# Fitting a minibinder to the glycine cleavage system transcriptional repressor

A tryptophan in a loop is the landmark of this site on the glycine cleavage system transcriptional repressor. The site also takes in strands that mix hydrophobic and acidic side chains, and a 69-residue, three-helix minibinder is modelled across both parts. Every structure and outcome here is computed, and none comes from a binding experiment.

Target sequence: MQQLVLTVLGQDRPGLVEELSSVILDHHGNWLASNLSHLAGKFAGIVQVEVAEEHLKELQDALQQSPHLEIRIESGDKLANDTPECLNLAITGNDRPGIVQELAAVIRHKGANITHLTSKQQSAPNWGSPLFSAVATVTLPAGMQRDVVIDALESITPDVIVDIES

Starting binder: SARTREYLRRRLLSLMAEIRERAEEGDREEAERLFAKLEILLKMFEVKGGDAAFYDFVRSFLRDFARAQ

Backbone model:
């Protein structure tokens, strides 16, 4: 069995997941995992697919013929079933240019890794700036206490609040 | 969601009590730090569709604390 990682990008429209999954299924691929989103008028993300070697070229060729999605195909590795400790954080603050870079830099400086990040800006017309909010999944180095990362993030400015999500 | 709004309400009440406690103890620096956090939580409460009566209650607390400064 061969492991593939697909990156997909297209204009947001109905039926993109159905179309992509049909191509994969029709060409003997197995959809293992995915992270896909609609954002800013686009549809984008990654998909992990498994396929027998005798069907690999057929599937790759079919994926490249997609009429609505730009697809890049790379070989993937089947990862060991290790579940590193992770921390789900909800981050809230006043929106400002560079806030995502500041948060990411702090996390990286502590040796932690962001494995998933969702963020948005929301209008707050009764306030001087929009609301920034994010949900991040962070893996910690072995032996690191969760409070180390949380305290570091809240030390950036007093207008950032970090909560642990279960 | 309703759970998110309920969580924010409790968090806002708890933070107001802590600000009041720190101010009564004369710890102005900590009270001001917590005040900044209260503002962010109230902003989030409004964005999440929190009820206007509770919003106004917390706004009144913020106004009273700011005047005491």
């Amino acid at each position: 069995m061969q492991q593939l990682v697909l990156t997909v990008l297209g204009q947001d429209r109905p039926g993109l997941v159905e179309e992509l999954s049909s191509v994969i299924l029709d060409h003997h691929g197995n959809w293992l995992a995915s992270n896909l989103s609609h954002l800013a008028g686009k549809f984008a993300g990654i998909v992990q697919v498994e396929v027998a070697e005798e069907h690999l070229k057929e599937l790759q060729d079919a994926l490249q013929q997609s009429p609505h999605l730009e697809i890049r195909i790379e070989s993937g590795d089947k990862l060991a079933n290790d579940t590193p400790e992770c921390l789900n954080l909800a981050i809230t603050g006043n929106d400002r240019p560079g806030i995502v870079q500041e948060l990411a830099a702090v996390i990286r400086h502590k040796g932690a890794n962001i494995t998933h990040l969702t963020s948005k800006q929301q209008s707050a017309p009764n306030w001087g700036s929009p609301l920034f909010s994010a949900v991040a999944t962070v893996t910690l180095p072995a032996g690191m206490q969760r409070d180390v990362v949380i305290d570091a993030l809240e030390s950036i400015t007093p207008d950032v609040i970090v909560d642990i999500e279960s | 969601s309703a759970r998110t709004r309920e969580y924010l309400r409790r968090r806002l009440l708890s933070l107001m009590a802590e600000i009041r406690e720190r101010a009564e103890e004369g710890d102005r620096e900590e009270a001001e730090r917590l005040f900044a956090k209260l503002e962010i939580l109230l902003k989030m409460f409004e964005v999440k569709g929190g009820d206007a009566a509770f919003y106004d209650f917390v706004r009144s607390f913020l106004r009273d604390f700011a005047r005491a400064q």

The binder's second helix makes most of the contacts. Its I40 lies on target T92, G93, D159 and I161, its K37 pairs with target E154, and its K43 and E46 reach the loop carrying the tryptophan, W127. Throughout, residues numbered 90 and above belong to the target. Each design is built on and compared with the template, the best binder so far.

## Design 1

The mutations are R to F at position 3, in the binder's N-terminal loop, and L to M at position 12, in helix 1. Neither old residue has a lasting contact with the target.

Predicted affinity rises, and both mutations enter the template. F3 settles on target A90, T92 and I161, while binder A2 meets E165 and Y7 hydrogen-bonds to D163. Since M12 stays off the target, covering the strands with a ring is the likelier cause, although the mutations are not separated.

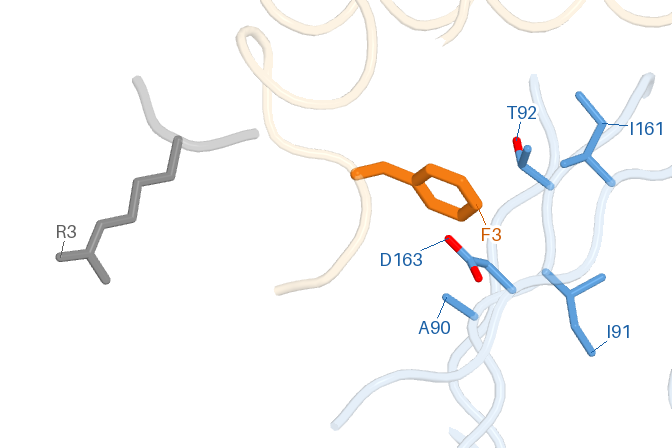
R to F at position 3 near A90, T92 and I161, with the old binder laid onto the new pose, the old side chain gray, the new one orange and target residues blue. The close-ups each come from a single predicted structure, whose polar contacts are dashed; only those that persist from model to model count as bonds in the text.

## Design 2

In helix 2, K to R at position 37 replaces a lysine that forms a salt bridge with target E154, bonds to the V160 backbone and touches I161.

Computed binding is about level, so the template stands. Arginine makes the same contacts, as might be expected of another long cation, while binder A36 slips off P158.

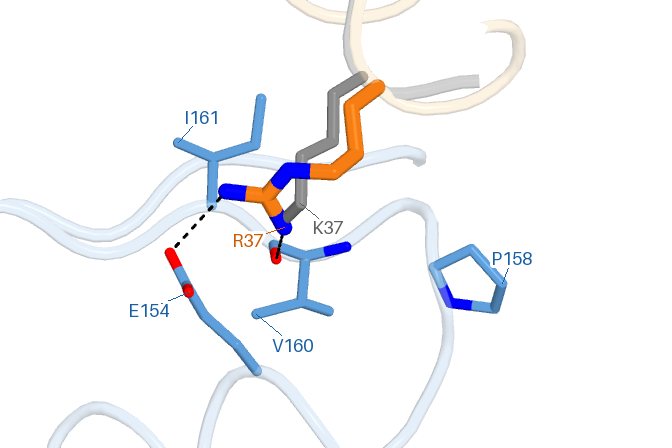
K to R at position 37, with target E154, P158, V160 and I161.

## Design 3

Binder E46 hydrogen-bonds to target N126 and W127 and leans on N126. E to D at position 46 shortens it by one methylene.

The predicted effect is roughly neutral, and the mutation is not kept. Aspartate no longer leans on N126 but preserves the hydrogen bonds, suggesting that either length serves.

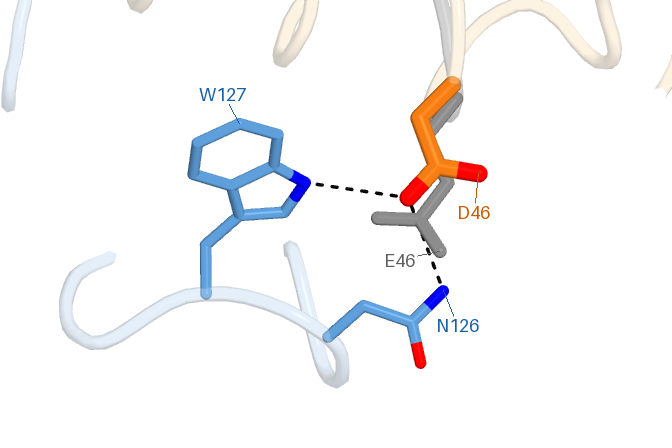
E to D at position 46, beside target N126 and W127.

## Design 4

This design combines F to L at position 3, R to L at position 33 and E to M at position 39. F3 covers target A90, T92 and I161, whereas R33 and E39, in helix 2, only graze P158 and W127 respectively.

Predicted affinity falls, and the template is retained. L33 now rests on P158 and M39 on W127, but L3 reaches only A90, and binder K37 loses its salt bridge. The new hydrophobic contacts apparently cannot repay those losses.

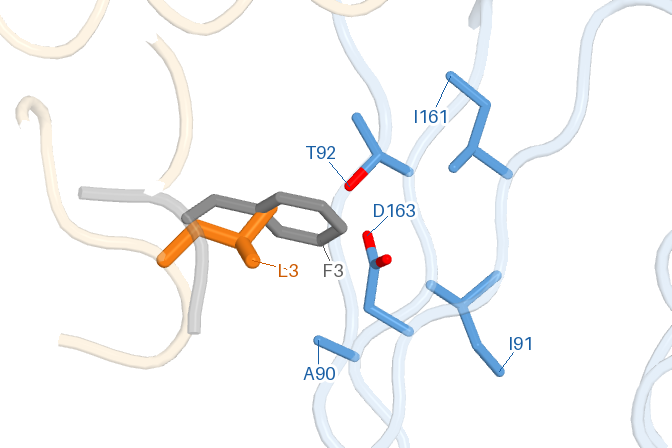
F to L at position 3, with target A90, T92 and I161.

## Design 5

I to F at position 40 enlarges the helix 2 residue lying over target T92, G93, N94, D159 and I161.

The mutation is predicted to improve binding and joins the template. The ring keeps those partners and adds L131 and V160. Binder F3 also gains V162 and R11 pairs with E154, though Y7 loses its hydrogen bond to D163. Target G93 has no side chain, which plausibly leaves room that a broad ring fills better than isoleucine.

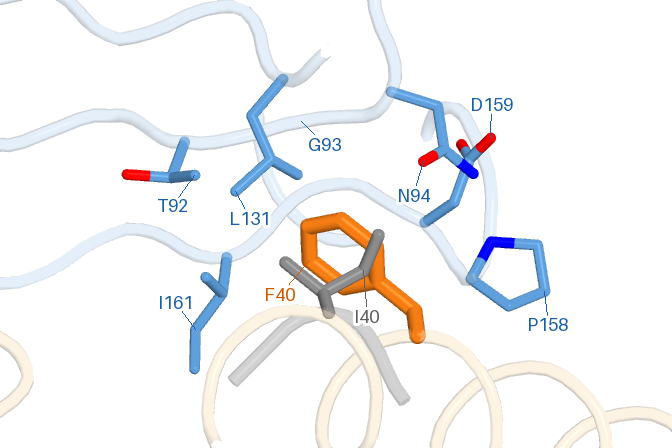
I to F at position 40, among target T92, G93, N94, L131, D159 and I161.

## Design 6

Here F to L at position 3 comes with R to N at position 11 and E to Y at position 46. In the template, F3 spans target A90 to T92 and I161 to D163, R11 pairs with E154 and touches I161, and E46 bonds to N126 and W127.

Computed binding goes down sharply, and the mutations are dropped. No reliable complex emerges, so there are no contacts to inspect. Weakening the hold on strands and loop together may be too much.

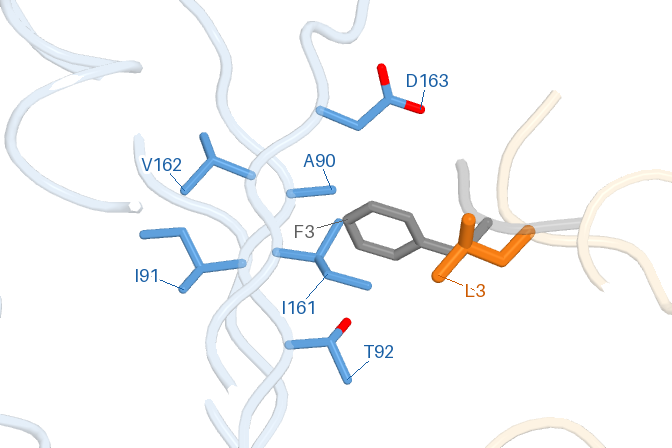
F to L at position 3, shown with target A90 to T92 and I161 to D163.

## Design 7

The mutations are A to V at position 2, K to R at position 37 and E to D at position 46. Binder A2 has a backbone hydrogen bond to target E165, K37 bonds to the backbone of P158 and V160, and E46 holds N126 and W127.

The predicted effect is strongly positive, and this becomes the template. R37 forms a salt bridge with E154 and hydrogen-bonds to the backbone of E154, T157, P158 and V160. V2 keeps the backbone bond, D46 bonds to and rests against W127, and binder Y7 regains its bond to D163.

Arginine's fan of donors suits a cluster of backbone carbonyls. Yet the mutations at 37 and 46 were each neutral before F40 arrived, so the gain may depend on that ring, on V2 or on the combination.

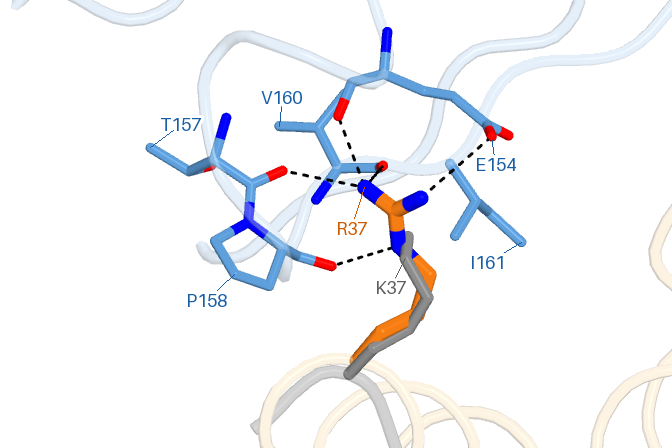
K to R at position 37, with target E154, T157, P158 and V160.

## Design 8

R to H at position 11 is paired with K to R at position 43. R11 bridges to target E154, while K43 hydrogen-bonds to N94 and S129 and lies along W127 and L131.

Predicted affinity falls steeply, leaving the template in place. The binder has no dependable placement. Arginine may be too broad for the lysine's niche, but the histidine could also be responsible.

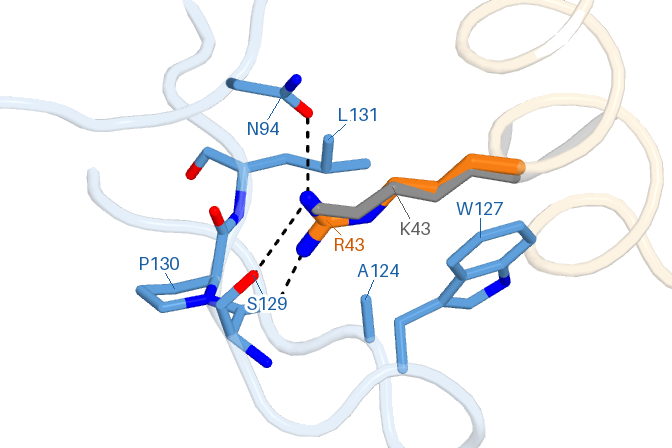
K to R at position 43, near target N94, W127, S129 and L131.

## Design 9

Helix 2 receives R to F at position 37, F to E at position 40 and M to W at position 44. R37 holds target E154 and nearby backbone, F40 covers the patch around G93, and M44 touches T92 and I161.

The set is predicted to impair binding severely and is discarded. No convincing bound arrangement is found. Removing hydrogen-bond donors, putting an acid near D159 and adding bulk at 44 could each contribute.

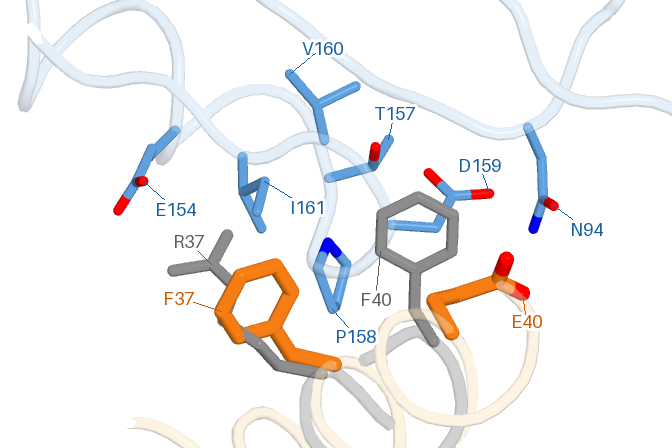
R to F at position 37 and F to E at position 40, with the variant laid onto the earlier design's pose beside target N94, E154, D159 and I161.

## Design 10

E to R at position 30 reverses the charge of a helix 2 residue that has no persistent target contact.

Computed binding goes down a long way, with no trustworthy pose, and E30 stays. The contacts do not explain this result. An effect on the binder's own electrostatics is possible but speculative.

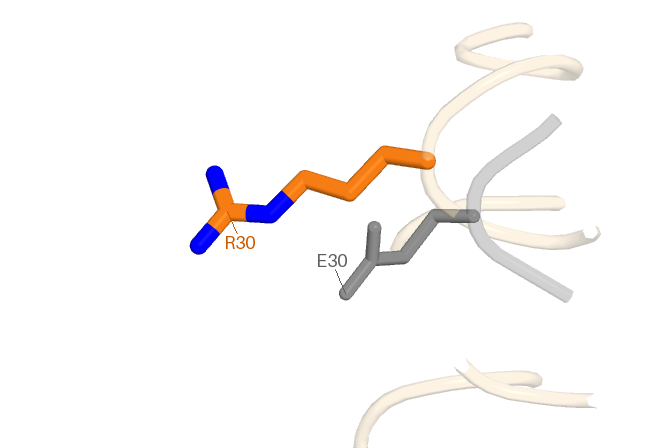
E to R at position 30, with no target residue near enough to draw.

## Design 11

L to F at position 8 alters a helix 1 residue that just brushes target I161. Alongside it, K to Y at position 43 replaces the lysine bonded to N94 and S129.

The predicted effect is strongly negative, and neither mutation is kept. The complex is too uncertain to read. This design and design 8 share the loss of K43, which hints that its amine matters, though neither isolates it.

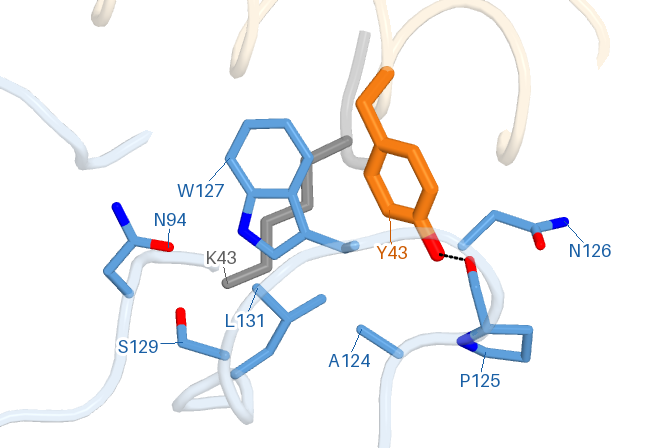
K to Y at position 43, with target N94, W127, S129 and L131.

## Design 12

This design has R to M at position 11 and F to V at position 40. R11 pairs with target E154, and F40 contacts T92 to N94, L131, D159 and I161.

Predicted affinity falls markedly, so the template holds. M11 merely skims I161, V40 retains only D159 and I161, and binder F3 loses I91, T92 and V162. Valine seems too small to span the patch, although the lost salt bridge is a competing explanation.

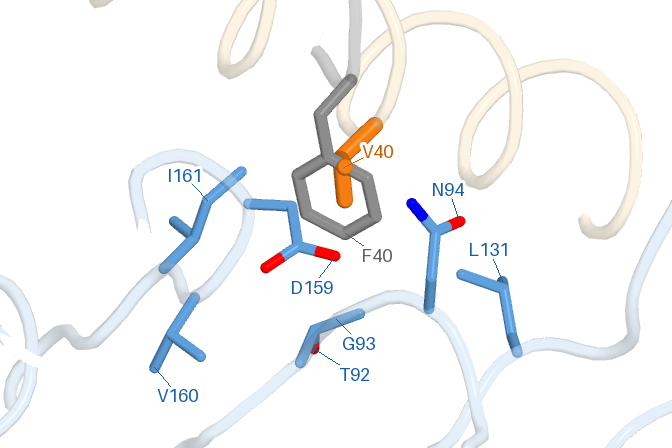
F to V at position 40, among target T92, G93, N94, L131, D159 and I161.

## Design 13

R to Y at position 37 accompanies L to G at position 42. R37 engages target E154 and the backbone around P158, while L42 has only a glancing contact with W127.

The pair is predicted to impair binding greatly and is set aside. No pose is credible enough to interpret. Tyrosine cannot reproduce arginine's charge or donors, and glycine may destabilize helix 2.

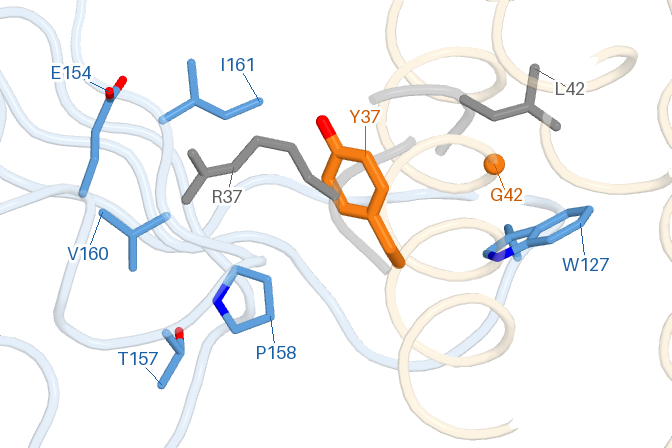
R to Y at position 37 and L to G at position 42, with target W127, E154, P158 and V160.

## Design 14

The mutations are F to Y at position 3, R to I at position 11 and F to I at position 40. Both phenylalanines lie on the target strands, sharing T92 and I161, and R11 bridges to E154.

Computed binding goes down heavily, and the template is unchanged. Y3 hydrogen-bonds to and touches D163 but leaves the rest of its patch. I11 makes no stable contact, and I40 misses N94 and L131. Design 5 already favors phenylalanine at 40, and the new hydroxyl may add to the cost by drawing the ring at 3 aside.

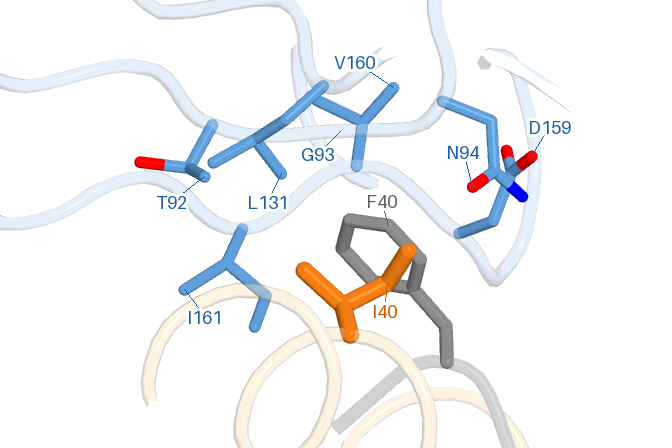
F to I at position 40, with target T92, G93, N94, L131, D159 and I161.

## Design 15

Binder Y7, in helix 1, lies against target D163 and hydrogen-bonds to it. The mutation is Y to H at position 7.

The predicted effect is large and negative, so Y7 remains. Histidine hardly reaches D163, binder V2 loses its backbone bond to E165, and F3 loses I91. Tyrosine's reach probably helps seat the whole N-terminal segment.

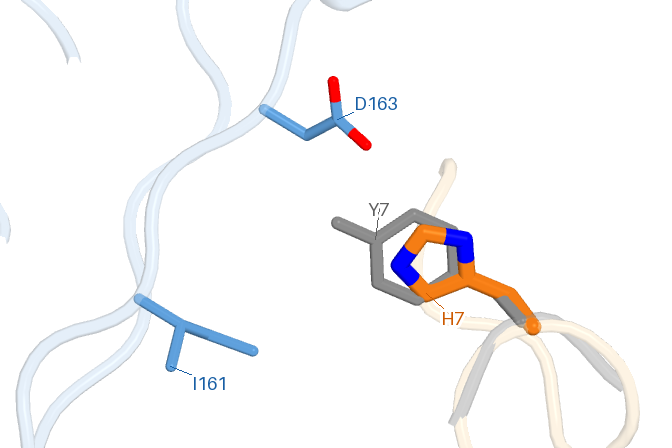
Y to H at position 7, beside target I161 and D163.

## Design 16

R to M at position 11 is combined with A to D at position 36 and Y to M at position 55. R11 pairs with target E154, A36 sits on P158, and Y55, in helix 3, rests on W127.

Predicted affinity is essentially unchanged, and the template is kept. M11 lies on I161, D36 stays on P158, and M55 makes little contact with W127, which binder L42 now meets. Unless the effects cancel, the R11 salt bridge is dispensable, which points to V40 as the main problem in design 12.

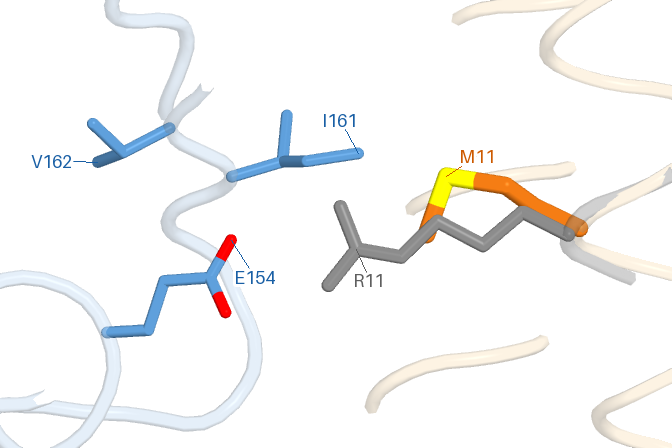
R to M at position 11, with target E154, I161 and V162.

## The best design and what the target wants

Design 7 is the best overall, with a confidently modelled interface and predicted binding far above that of the start. It carries V2, F3, M12, R37, F40 and D46.

Final binder: SVFTREYLRRRMLSLMAEIRERAEEGDREEAERLFARLEFLLKMFDVKGGDAAFYDFVRSFLRDFARAQ

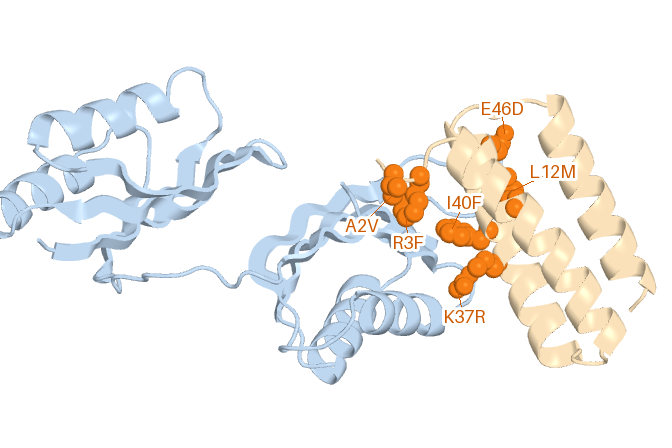
The whole final complex, with the target pale blue, the binder pale orange and side chains that differ from the start as orange spheres.

The predictions favor phenylalanines at binder positions 3 and 40, covering the target strands around T92 and I161, with the cleanest evidence at 40. Around them they favor polar side chains with reach: tyrosine at 7 for D163, arginine at 37 for E154 and nearby backbone when F40 is present, and probably lysine at 43 for N94 and S129. Either acid at 46 can engage W127, and positions 11, 36 and 55 appear to allow some variation.

They disfavor histidine at 7, smaller side chains at 40 and, for unclear reasons, arginine at 30. On the weaker evidence of combined mutations, they also argue against leucine or tyrosine at 3, aromatics at 37, an acid at 40, glycine at 42 and bulkier residues at 43.